Engineer: Let's start with the design as it stands and how it sits. The target is an SCP2 domain-containing protein from an Acidimicrobiia bacterium, and the binder is a minibinder of 74 residues.
Target sequence: MRDPQYRRGLVLEYLSDEWIQEADAALEASGLRAPDGERFAVEQRVGEVVFHMVFDSSGVSVRTGAASDPAVVFCQSWDTAVAIAQGEQSAEEAVLNGEITFEGDPMALLSHRRLLAHAEDVFADVRARTAWDT
Starting binder sequence: DEEEDEDDEDEKKRKKRKKLIQKEMLEYIRKEYKSSDQTDEELRKIYKKAYKKYKHVFSEKEILSMFLAVIFKD

A model of the two together, with the target as the first chain:
Amino acid sequence: MRDPQYRRGLVLEYLSDEWIQEADAALEASGLRAPDGERFAVEQRVGEVVFHMVFDSSGVSVRTGAASDPAVVFCQSWDTAVAIAQGEQSAEEAVLNGEITFEGDPMALLSHRRLLAHAEDVFADVRARTAWDT
Amino acid sequence: DEEEDEDDEDEKKRKKRKKLIQKEMLEYIRKEYKSSDQTDEELRKIYKKAYKKYKHVFSEKEILSMFLAVIFKD
Repeated sequence: MRDPQYRRGLVLEYLSDEWIQEADAALEASGLRAPDGERFAVEQRVGEVVFHMVFDSSGVSVRTGAASDPAVVFCQSWDTAVAIAQGEQSAEEAVLNGEITFEGDPMALLSHRRLLAHAEDVFADVRARTAWDT
Repeated sequence: DEEEDEDDEDEKKRKKRKKLIQKEMLEYIRKEYKSSDQTDEELRKIYKKAYKKYKHVFSEKEILSMFLAVIFKD
């Protein structure tokens, strides 16, 4: 008889430590990586939650906390992030309304947009098993 | 104290006008993007053209945000 952790994989609280650990495991399993000789980090601030992703030739990771040398920091409220993650608002609309802001050089991400899109696809899989705070 | 109701109404009108021009700018960027080969060089040219065309209404950061919203949307 296996313990309850099998059922846990069905429901994760958004951006909890457990959620971030599951997302990191999914990124590792995906095999996504940046080209040799390239490394960049993207930091996300969602309300009071801070996390970041690192992309390099060994893979893609996601960790709690600030990045040491982020190419870009994106900031948004909790409500904005949840609405986007649930498909109730597009990220495009949120950026246009000033609900998502940034610091750094987002033009540096332009050559990596395909890699970023694939990483977002991995997150979509984890979001399908996410419980949202009301 | 010195906050007035007229400031709120002027702000609402300015936001509505800006949203209309924003919609026009997004259509401009989308059209340029779709007609391009979408290389980094061409995308940077599209940004520069959009900035030159709309810098009288929007800040550089606002224009960059709209450009990125189009480019990163799947």

Analyst: One caution first: structures and binding effects here are all computed inferences, and none has been measured. In the model, the binder lays three helices on a largely greasy patch of the target: L96, F102, P106, M107, L109 and L110, with charged E92, R113 and R114 among them. From helix 1, binder Q22 and L26 pack on L96, and R30 forms a salt bridge with E92. From helix 2, D40 pairs with R113, L43 packs on L110 and Y47 on M107. Helix 3 brings K61, L64, F67, L68, I71 and F72 onto the region from F102 to R113, plus M66 on L96 and A69 on E92. This is the first running best.

Engineer: The first design changes helix 1 at R30, helix 2 at L43 and R44, and helix 3 at F67. Would the R30G/L43Y/R44N/F67H variant bind the target weaker than the running best, or stronger?

Analyst: Probably neither; the predictions put them roughly equal, so the running best stays. G30 loses the salt bridge with E92. Y43 trades L110 for packing and a hydrogen bond on R113, N44 drops R44's hydrogen bond to the backbone of M107, and H67 loses F67's packing on M107. Y43's new polar contact may offset some losses, but the swaps can't be separated.

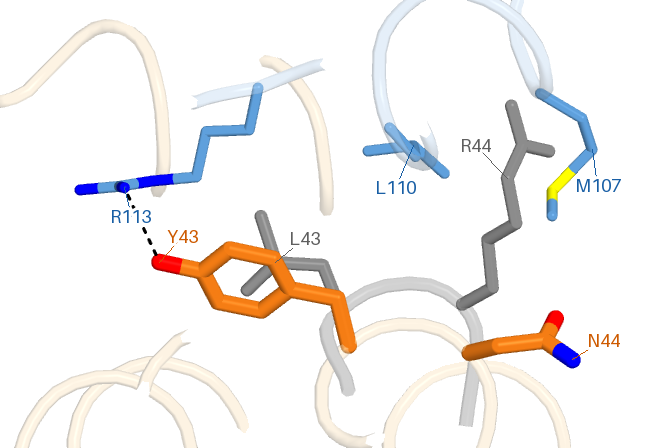
L43Y and R44N, with target residues M107, L110 and R113; the old side chains are gray, the new ones orange and the target's residues blue. Dashes in these pictures mark polar contacts in a single prediction; some don't hold up in repeat predictions, and the text doesn't count them.

Engineer: Next come two helix 1 swaps and two on helix 3. Is the Q22V/R30F/F67E/L68Q variant a poorer binder of the target than the running best?

Analyst: Yes, a far poorer binder by prediction, and the running best is kept. The model finds no placement it can trust, so there are no new contacts to read. Before the swaps, Q22 packs on L96, R30 pairs with E92, F67 packs on M107 and L68 on P106. Putting a charge and a polar group where F67 and L68 meet greasy residues is a plausible cause, though four swaps came together.

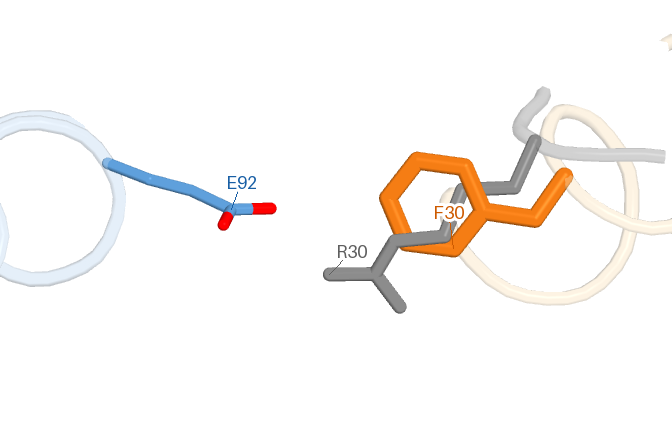
R30F beside target residue E92, with the variant laid onto the earlier design's pose.

Engineer: I'd like to know whether the R30K/D74N substitution, in helix 1 and the loop at the binder's end, tends to improve or spoil binding to the target.

Analyst: It seems to do neither, as far as the predictions can tell, and the running best stands. K30 keeps the salt bridge with E92, as expected when one positive side chain replaces another. Position 74 has no steady target contact before or after. Nearby, L26 moves its packing from L96 to E92.

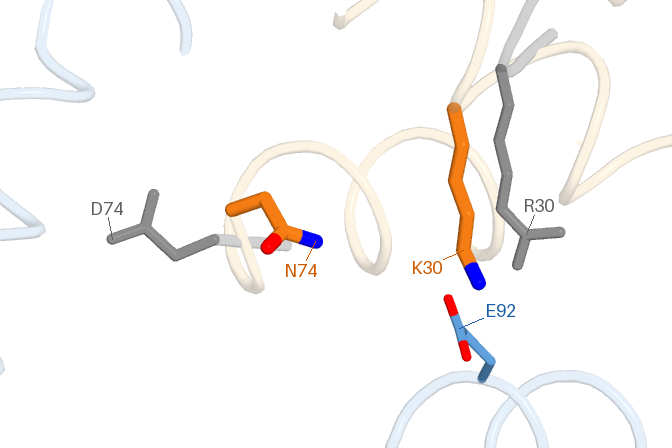
R30K and D74N, with target residue E92.

Engineer: Now F58, in the loop before helix 3, and F72, near that helix's end. Would the F58L/F72L variant bind the target weaker than the running best, or stronger?

Analyst: Stronger, most likely, so the predictions make it the new running best, and both leucines carry forward. Position 58 touches nothing on the target either way. F72 packs on L109, R113 and L116, whereas L72 keeps only R113. Elsewhere, K19 and K23 now pack on L96, and K19 gains a hydrogen bond to N97. Perhaps the smaller leucine lets helix 1 settle closer, but the contacts don't prove it.

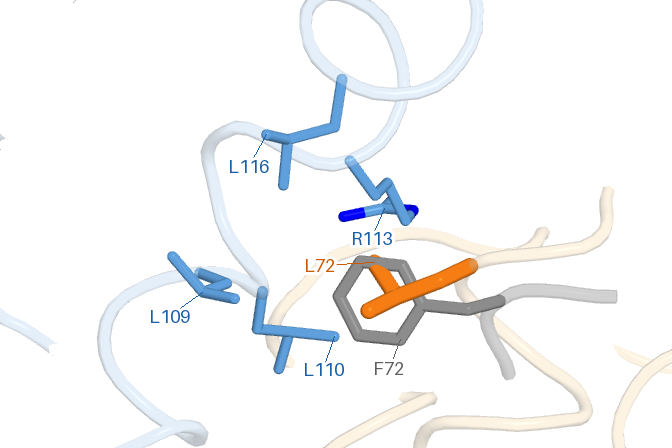
F72L, with target residues L109, L110, R113 and L116.

Engineer: Two helix 3 neighbors follow. Is the M66K/F67H variant a poorer binder of the target than the running best?

Analyst: Yes, the predictions make it a much poorer one, and the running best holds. M66 packs on V95 and L96, but K66 keeps only L96. F67 packs on M107 and L110, but H67 keeps only M107. The whole pose shifts, and K19 and K23 lose their contacts with L96 and N97. A charged lysine likely suits greasy V95 and L96 badly; F67H was tolerated in the first design, though in other company.

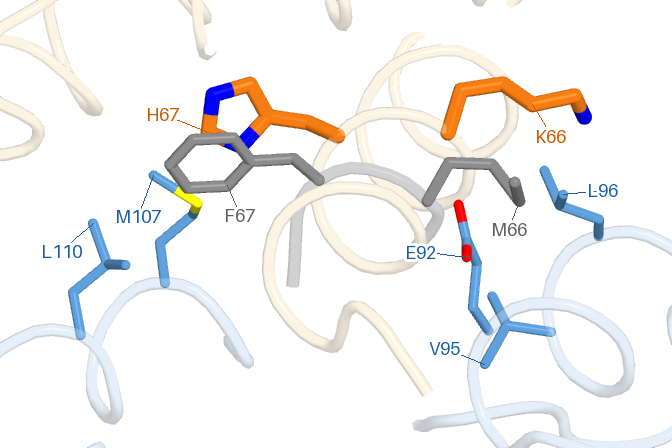
M66K and F67H, with target residues E92, V95, L96, M107 and L110.

Engineer: Does the L26F/K73E substitution, in helix 1 and the loop after helix 3, tend to improve or spoil binding to the target?

Analyst: It tends to spoil it, and badly, according to the predictions; the running best is unchanged. L26 packs on E92, while F26 packs on L96 instead. K73 forms a salt bridge with E92, and E73 puts a like charge there. R30's own salt bridge with E92 disappears too. Repulsion between the two glutamates is a likely contributor, though F26 can't be cleared.

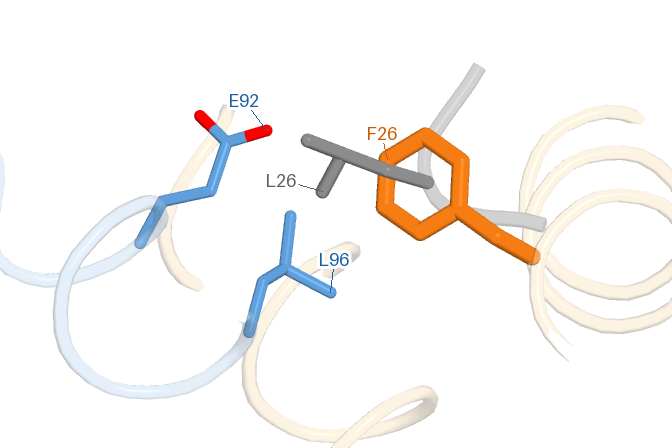
L26F, with target residues E92 and L96.

Engineer: The next pair sits where the loop meets the start of helix 2. Would the T39S/D40A variant bind the target weaker than the running best, or stronger?

Analyst: Weaker, most likely, and by a wide predicted margin, so the running best remains. D40 packs on S111 and forms a salt bridge with R113; A40 has only a faint touch on L110. T39 grazes R113, and S39 has no steady contact. Alanine has no charge to offer R113, which probably matters more than the slight change at 39.

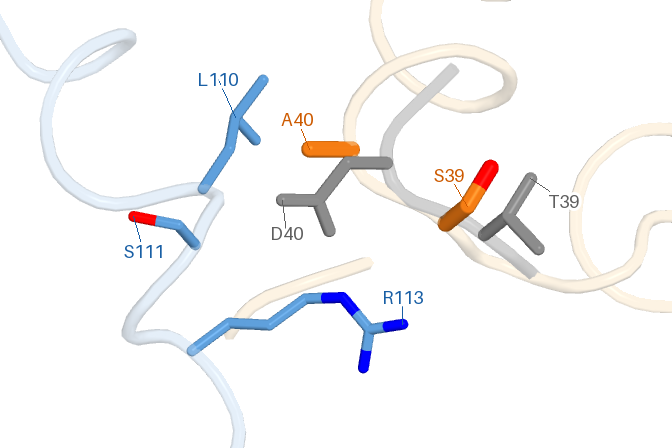
D40A and T39S, with target residues L110, S111 and R113.

Engineer: Here R30 in helix 1 changes along with I71, late in helix 3. Is the R30K/I71V variant a poorer binder of the target than the running best?

Analyst: No, it is predicted to be a better binder. It becomes the running best, carrying K30 and V71 forward. K30 keeps the salt bridge with E92. I71 only brushes L110 and R113, while V71 packs on L110, and Y47 gains packing on M107. The smaller V71 may fit better against L110, but the gain belongs to the pair.

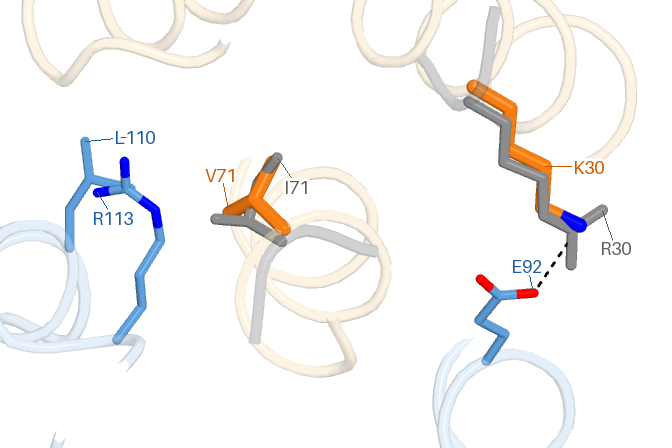
I71V and R30K, with target residues E92, L110 and R113.

Engineer: What about the D40E/L64M substitution, at the start of helix 2 and early in helix 3: does it tend to improve or spoil binding to the target?

Analyst: It seems to do neither, by prediction, and the running best stays put. E40 still packs on S111 but loses D40's salt bridge with R113. M64 keeps all of L64's packing, on F102, P106 and M107, as one flexible greasy side chain replaces another. Y33 gains a hydrogen bond to R113, which may help cover the lost salt bridge, while V71 loses L110.

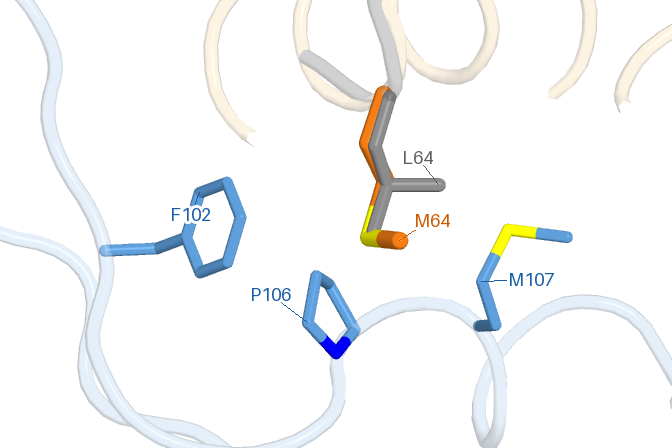
L64M, with target residues F102, P106 and M107.

Engineer: Four swaps now: one in the tail before helix 1, one in helix 1 and two in helix 3. Would the E4D/K23I/M66V/V71Q variant bind the target weaker than the running best, or stronger?

Analyst: Stronger, most likely, so by prediction it is the new running best, and all four swaps carry forward. Position 4 has no steady target contact. I23 and V66 touch L96 more lightly than K23 and M66 do, and V66 loses V95. Q71 keeps V71's packing on L110, adds R113, and makes a hydrogen bond to the backbone of P106. Y33 also gains hydrogen bonds to R113 and R114. Q71's mix of packing and polarity is a reasonable explanation, but nothing isolates it.

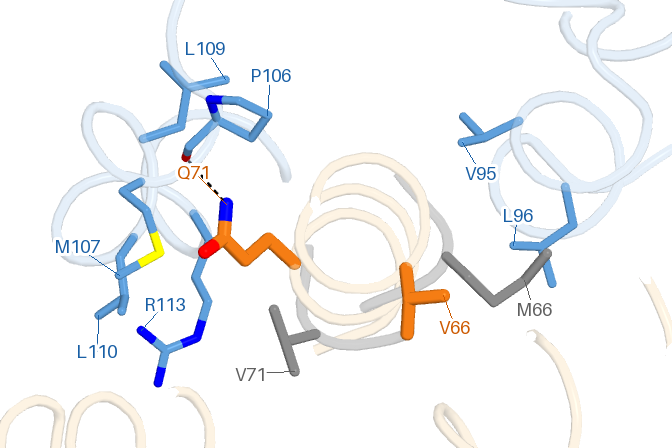
V71Q and M66V, with target residues V95, L96, P106, M107, L109, L110 and R113.

Engineer: Two neighbors late in helix 3 come next. Is the Q71M/L72M variant a poorer binder of the target than the running best?

Analyst: No, an equivalent binder as far as the predictions show, so the running best is kept. M71 loses Q71's hydrogen bond to the backbone of P106 but packs on P106, L110 and R113. M72 keeps L72's packing on A91 and adds F74 and V95. Extra greasy contact probably makes up for the missing hydrogen bond.

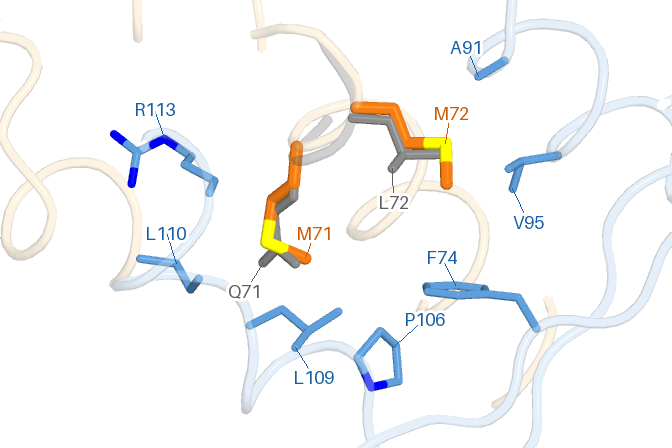
Q71M and L72M, with target residues F74, A91, V95, P106, L109, L110 and R113.

Engineer: Does the L43R/Q71L substitution, one swap in helix 2 and one in helix 3, tend to improve or spoil binding to the target?

Analyst: It tends to spoil it, with a large predicted loss, and the running best stands. L43 packs on L110, but R43 hardly reaches it. L71 keeps R113 yet loses both L110 and the hydrogen bond to P106's backbone. Y33's hydrogen bond to R114 goes as well. A charged arginine is a poor match for greasy L110, though L71 may share the blame.

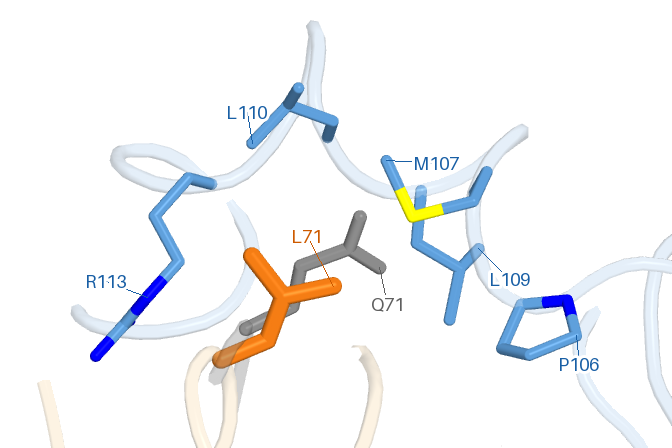
Q71L, with target residues P106, M107, L109, L110 and R113.

Engineer: This one trims L68 in helix 3 and changes the final residue. Would the L68V/D74N variant bind the target weaker than the running best, or stronger?

Analyst: Weaker, most likely, by a plain predicted margin; the running best remains. V68 still packs on F74, V95, F102 and P106, just as L68 does, and N74 gains packing on S90. The losses lie elsewhere: Y33's hydrogen bond to R114, K61's to the backbone of F102, and Q71's packing on R113. Valine is smaller and may fill the greasy site less well, but the contacts at 68 don't show it.

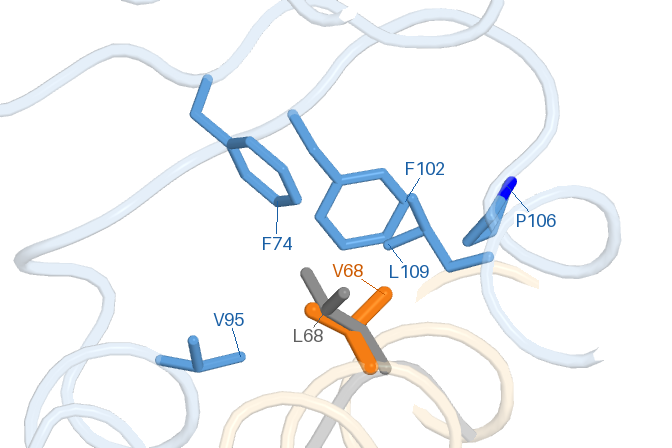
L68V, with target residues F74, V95, F102, P106 and L109.

Engineer: Two aromatic rings go into helix 3 next. Is the A69F/Q71W variant a poorer binder of the target than the running best?

Analyst: Yes, a far poorer binder by prediction, and the running best is unchanged. A69 packs on E92 and L96, but F69 keeps only E92. W71 packs on L109, L110 and R113 but loses Q71's hydrogen bond to the backbone of P106. Such bulky rings probably crowd the site, though which one does more harm is unclear.

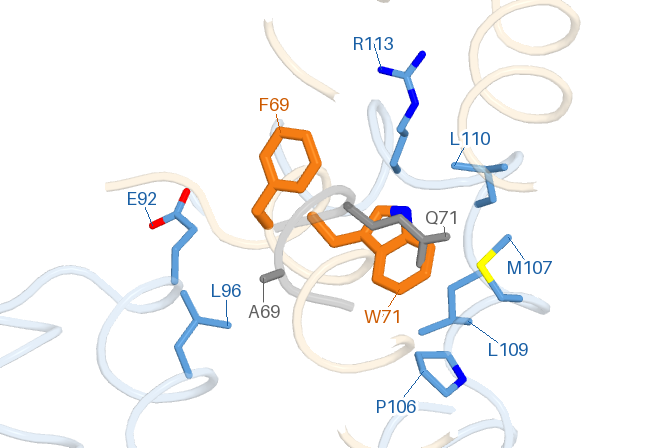
Q71W and A69F, with target residues E92, L96, P106, M107, L109, L110 and R113.

Engineer: Does the Y47Q/D74Q substitution, in helix 2 and at the binder's end, tend to improve or spoil binding to the target?

Analyst: It tends to spoil it, plainly though not drastically, in the predictions, so the running best holds. Y47 packs on M107 and L110, while Q47 only grazes them. Position 74 has no steady contact either way. Q71's hydrogen bond to P106's backbone and Y33's to R114 also vanish. Glutamine lacks the aromatic ring that covers these greasy residues, which is the likelier cause.

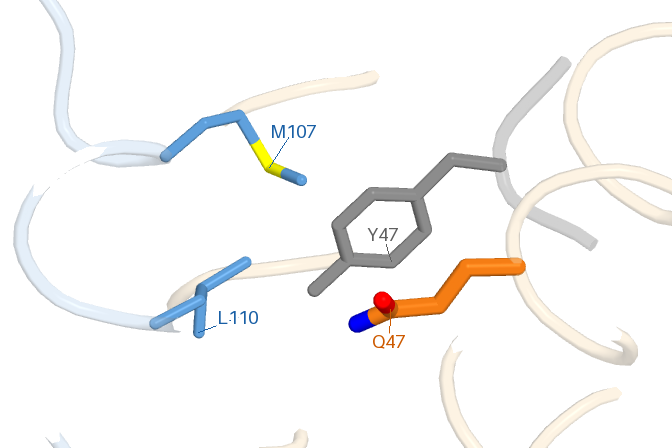
Y47Q, with target residues M107 and L110.

Engineer: Now an arginine goes into helix 1 and another into helix 3. Would the K19R/Q71R variant bind the target weaker than the running best, or stronger?

Analyst: Weaker, most likely, and by a large predicted margin; the running best stays. R19 keeps K19's hydrogen bond to N97, packs on it and adds a salt bridge with E93. R71 instead reaches E120 for a salt bridge, giving up Q71's contacts with P106, L110 and R113. Two new salt bridges don't compensate; a positive charge near R113 is probably unwelcome.

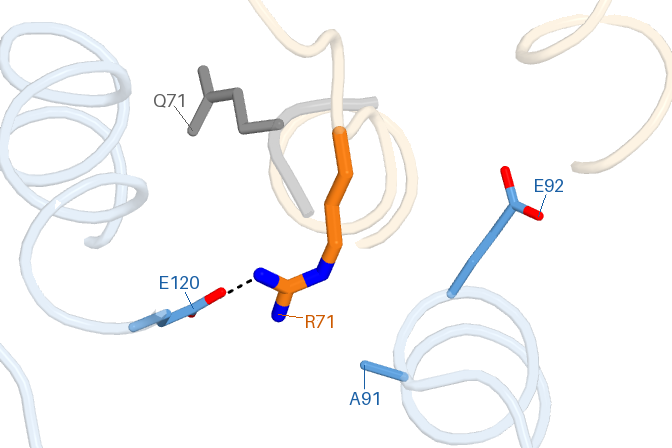
Q71R, with target residues A91, E92 and E120 and the old binder laid onto the new pose.

Engineer: Two helix 2 swaps join one in helix 3 and one at the end. Is the L43A/R44F/K61G/D74E variant a poorer binder of the target than the running best?

Analyst: Yes, a much poorer binder, the predictions say, and the running best is retained. The model offers no dependable placement, so the new contacts can't be read. What is at stake is clear: L43 and R44 pack on L110, and K61 packs on F102 and hydrogen-bonds to its backbone. Alanine and glycine are too small to replace those contacts, a likely part of the loss.

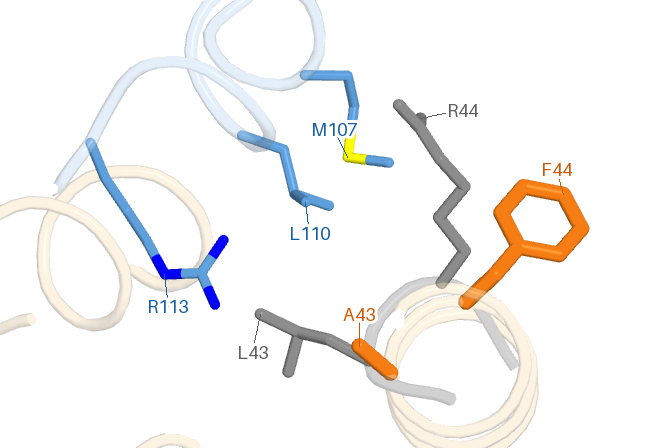
R44F and L43A, with target residues M107, L110 and R113 and the variant laid onto the earlier design's pose.

Engineer: So which design finishes as the overall best?

Analyst: The one carrying E4D/K23I/R30K/F58L/M66V/I71Q/F72L relative to the start. It is predicted to bind far better than the starting design, with a confident modelled interface.
Final binder sequence: DEEDDEDDEDEKKRKKRKKLIQIEMLEYIKKEYKSSDQTDEELRKIYKKAYKKYKHVLSEKEILSVFLAVQLKD

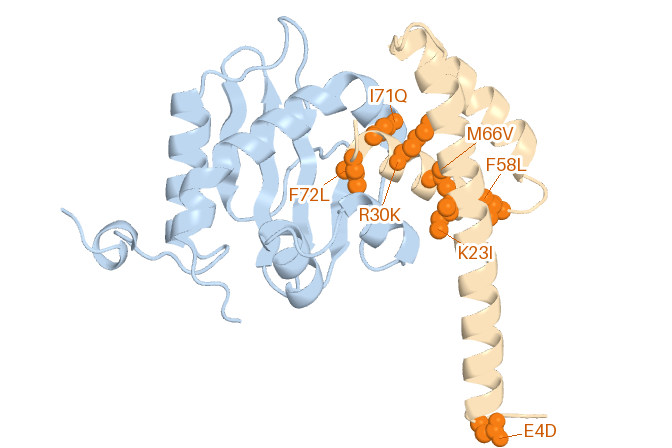
The whole final complex, with the target pale blue, the binder pale orange and the side chains that differ from the start as orange spheres.

Engineer: What does this target want from a binder?

Analyst: The predictions favor greasy side chains over the patch from F102 to L110, with matched charges around it. On the binder, keep leucine at 43 and 68, leucine or methionine at 64, and tyrosine at 47. Charge at 43 and polarity at 47 both appear in losing designs. Position 72 takes leucine or methionine. At 71, glutamine both packs and hydrogen-bonds; methionine holds up, while leucine, tryptophan and arginine all sit in designs that fare far worse, each with a partner swap.

For charge, use lysine or arginine at 30 and lysine at 73 to face the target's E92, and an acid at 40 near its R113. The salt bridge at 30 helps on paper but isn't proven essential, since one design without it holds level. Keep 69 small, and avoid lysine at 66, where valine and methionine both serve. Keep K61 for F102. Because most swaps came in groups, these are leanings to test one at a time.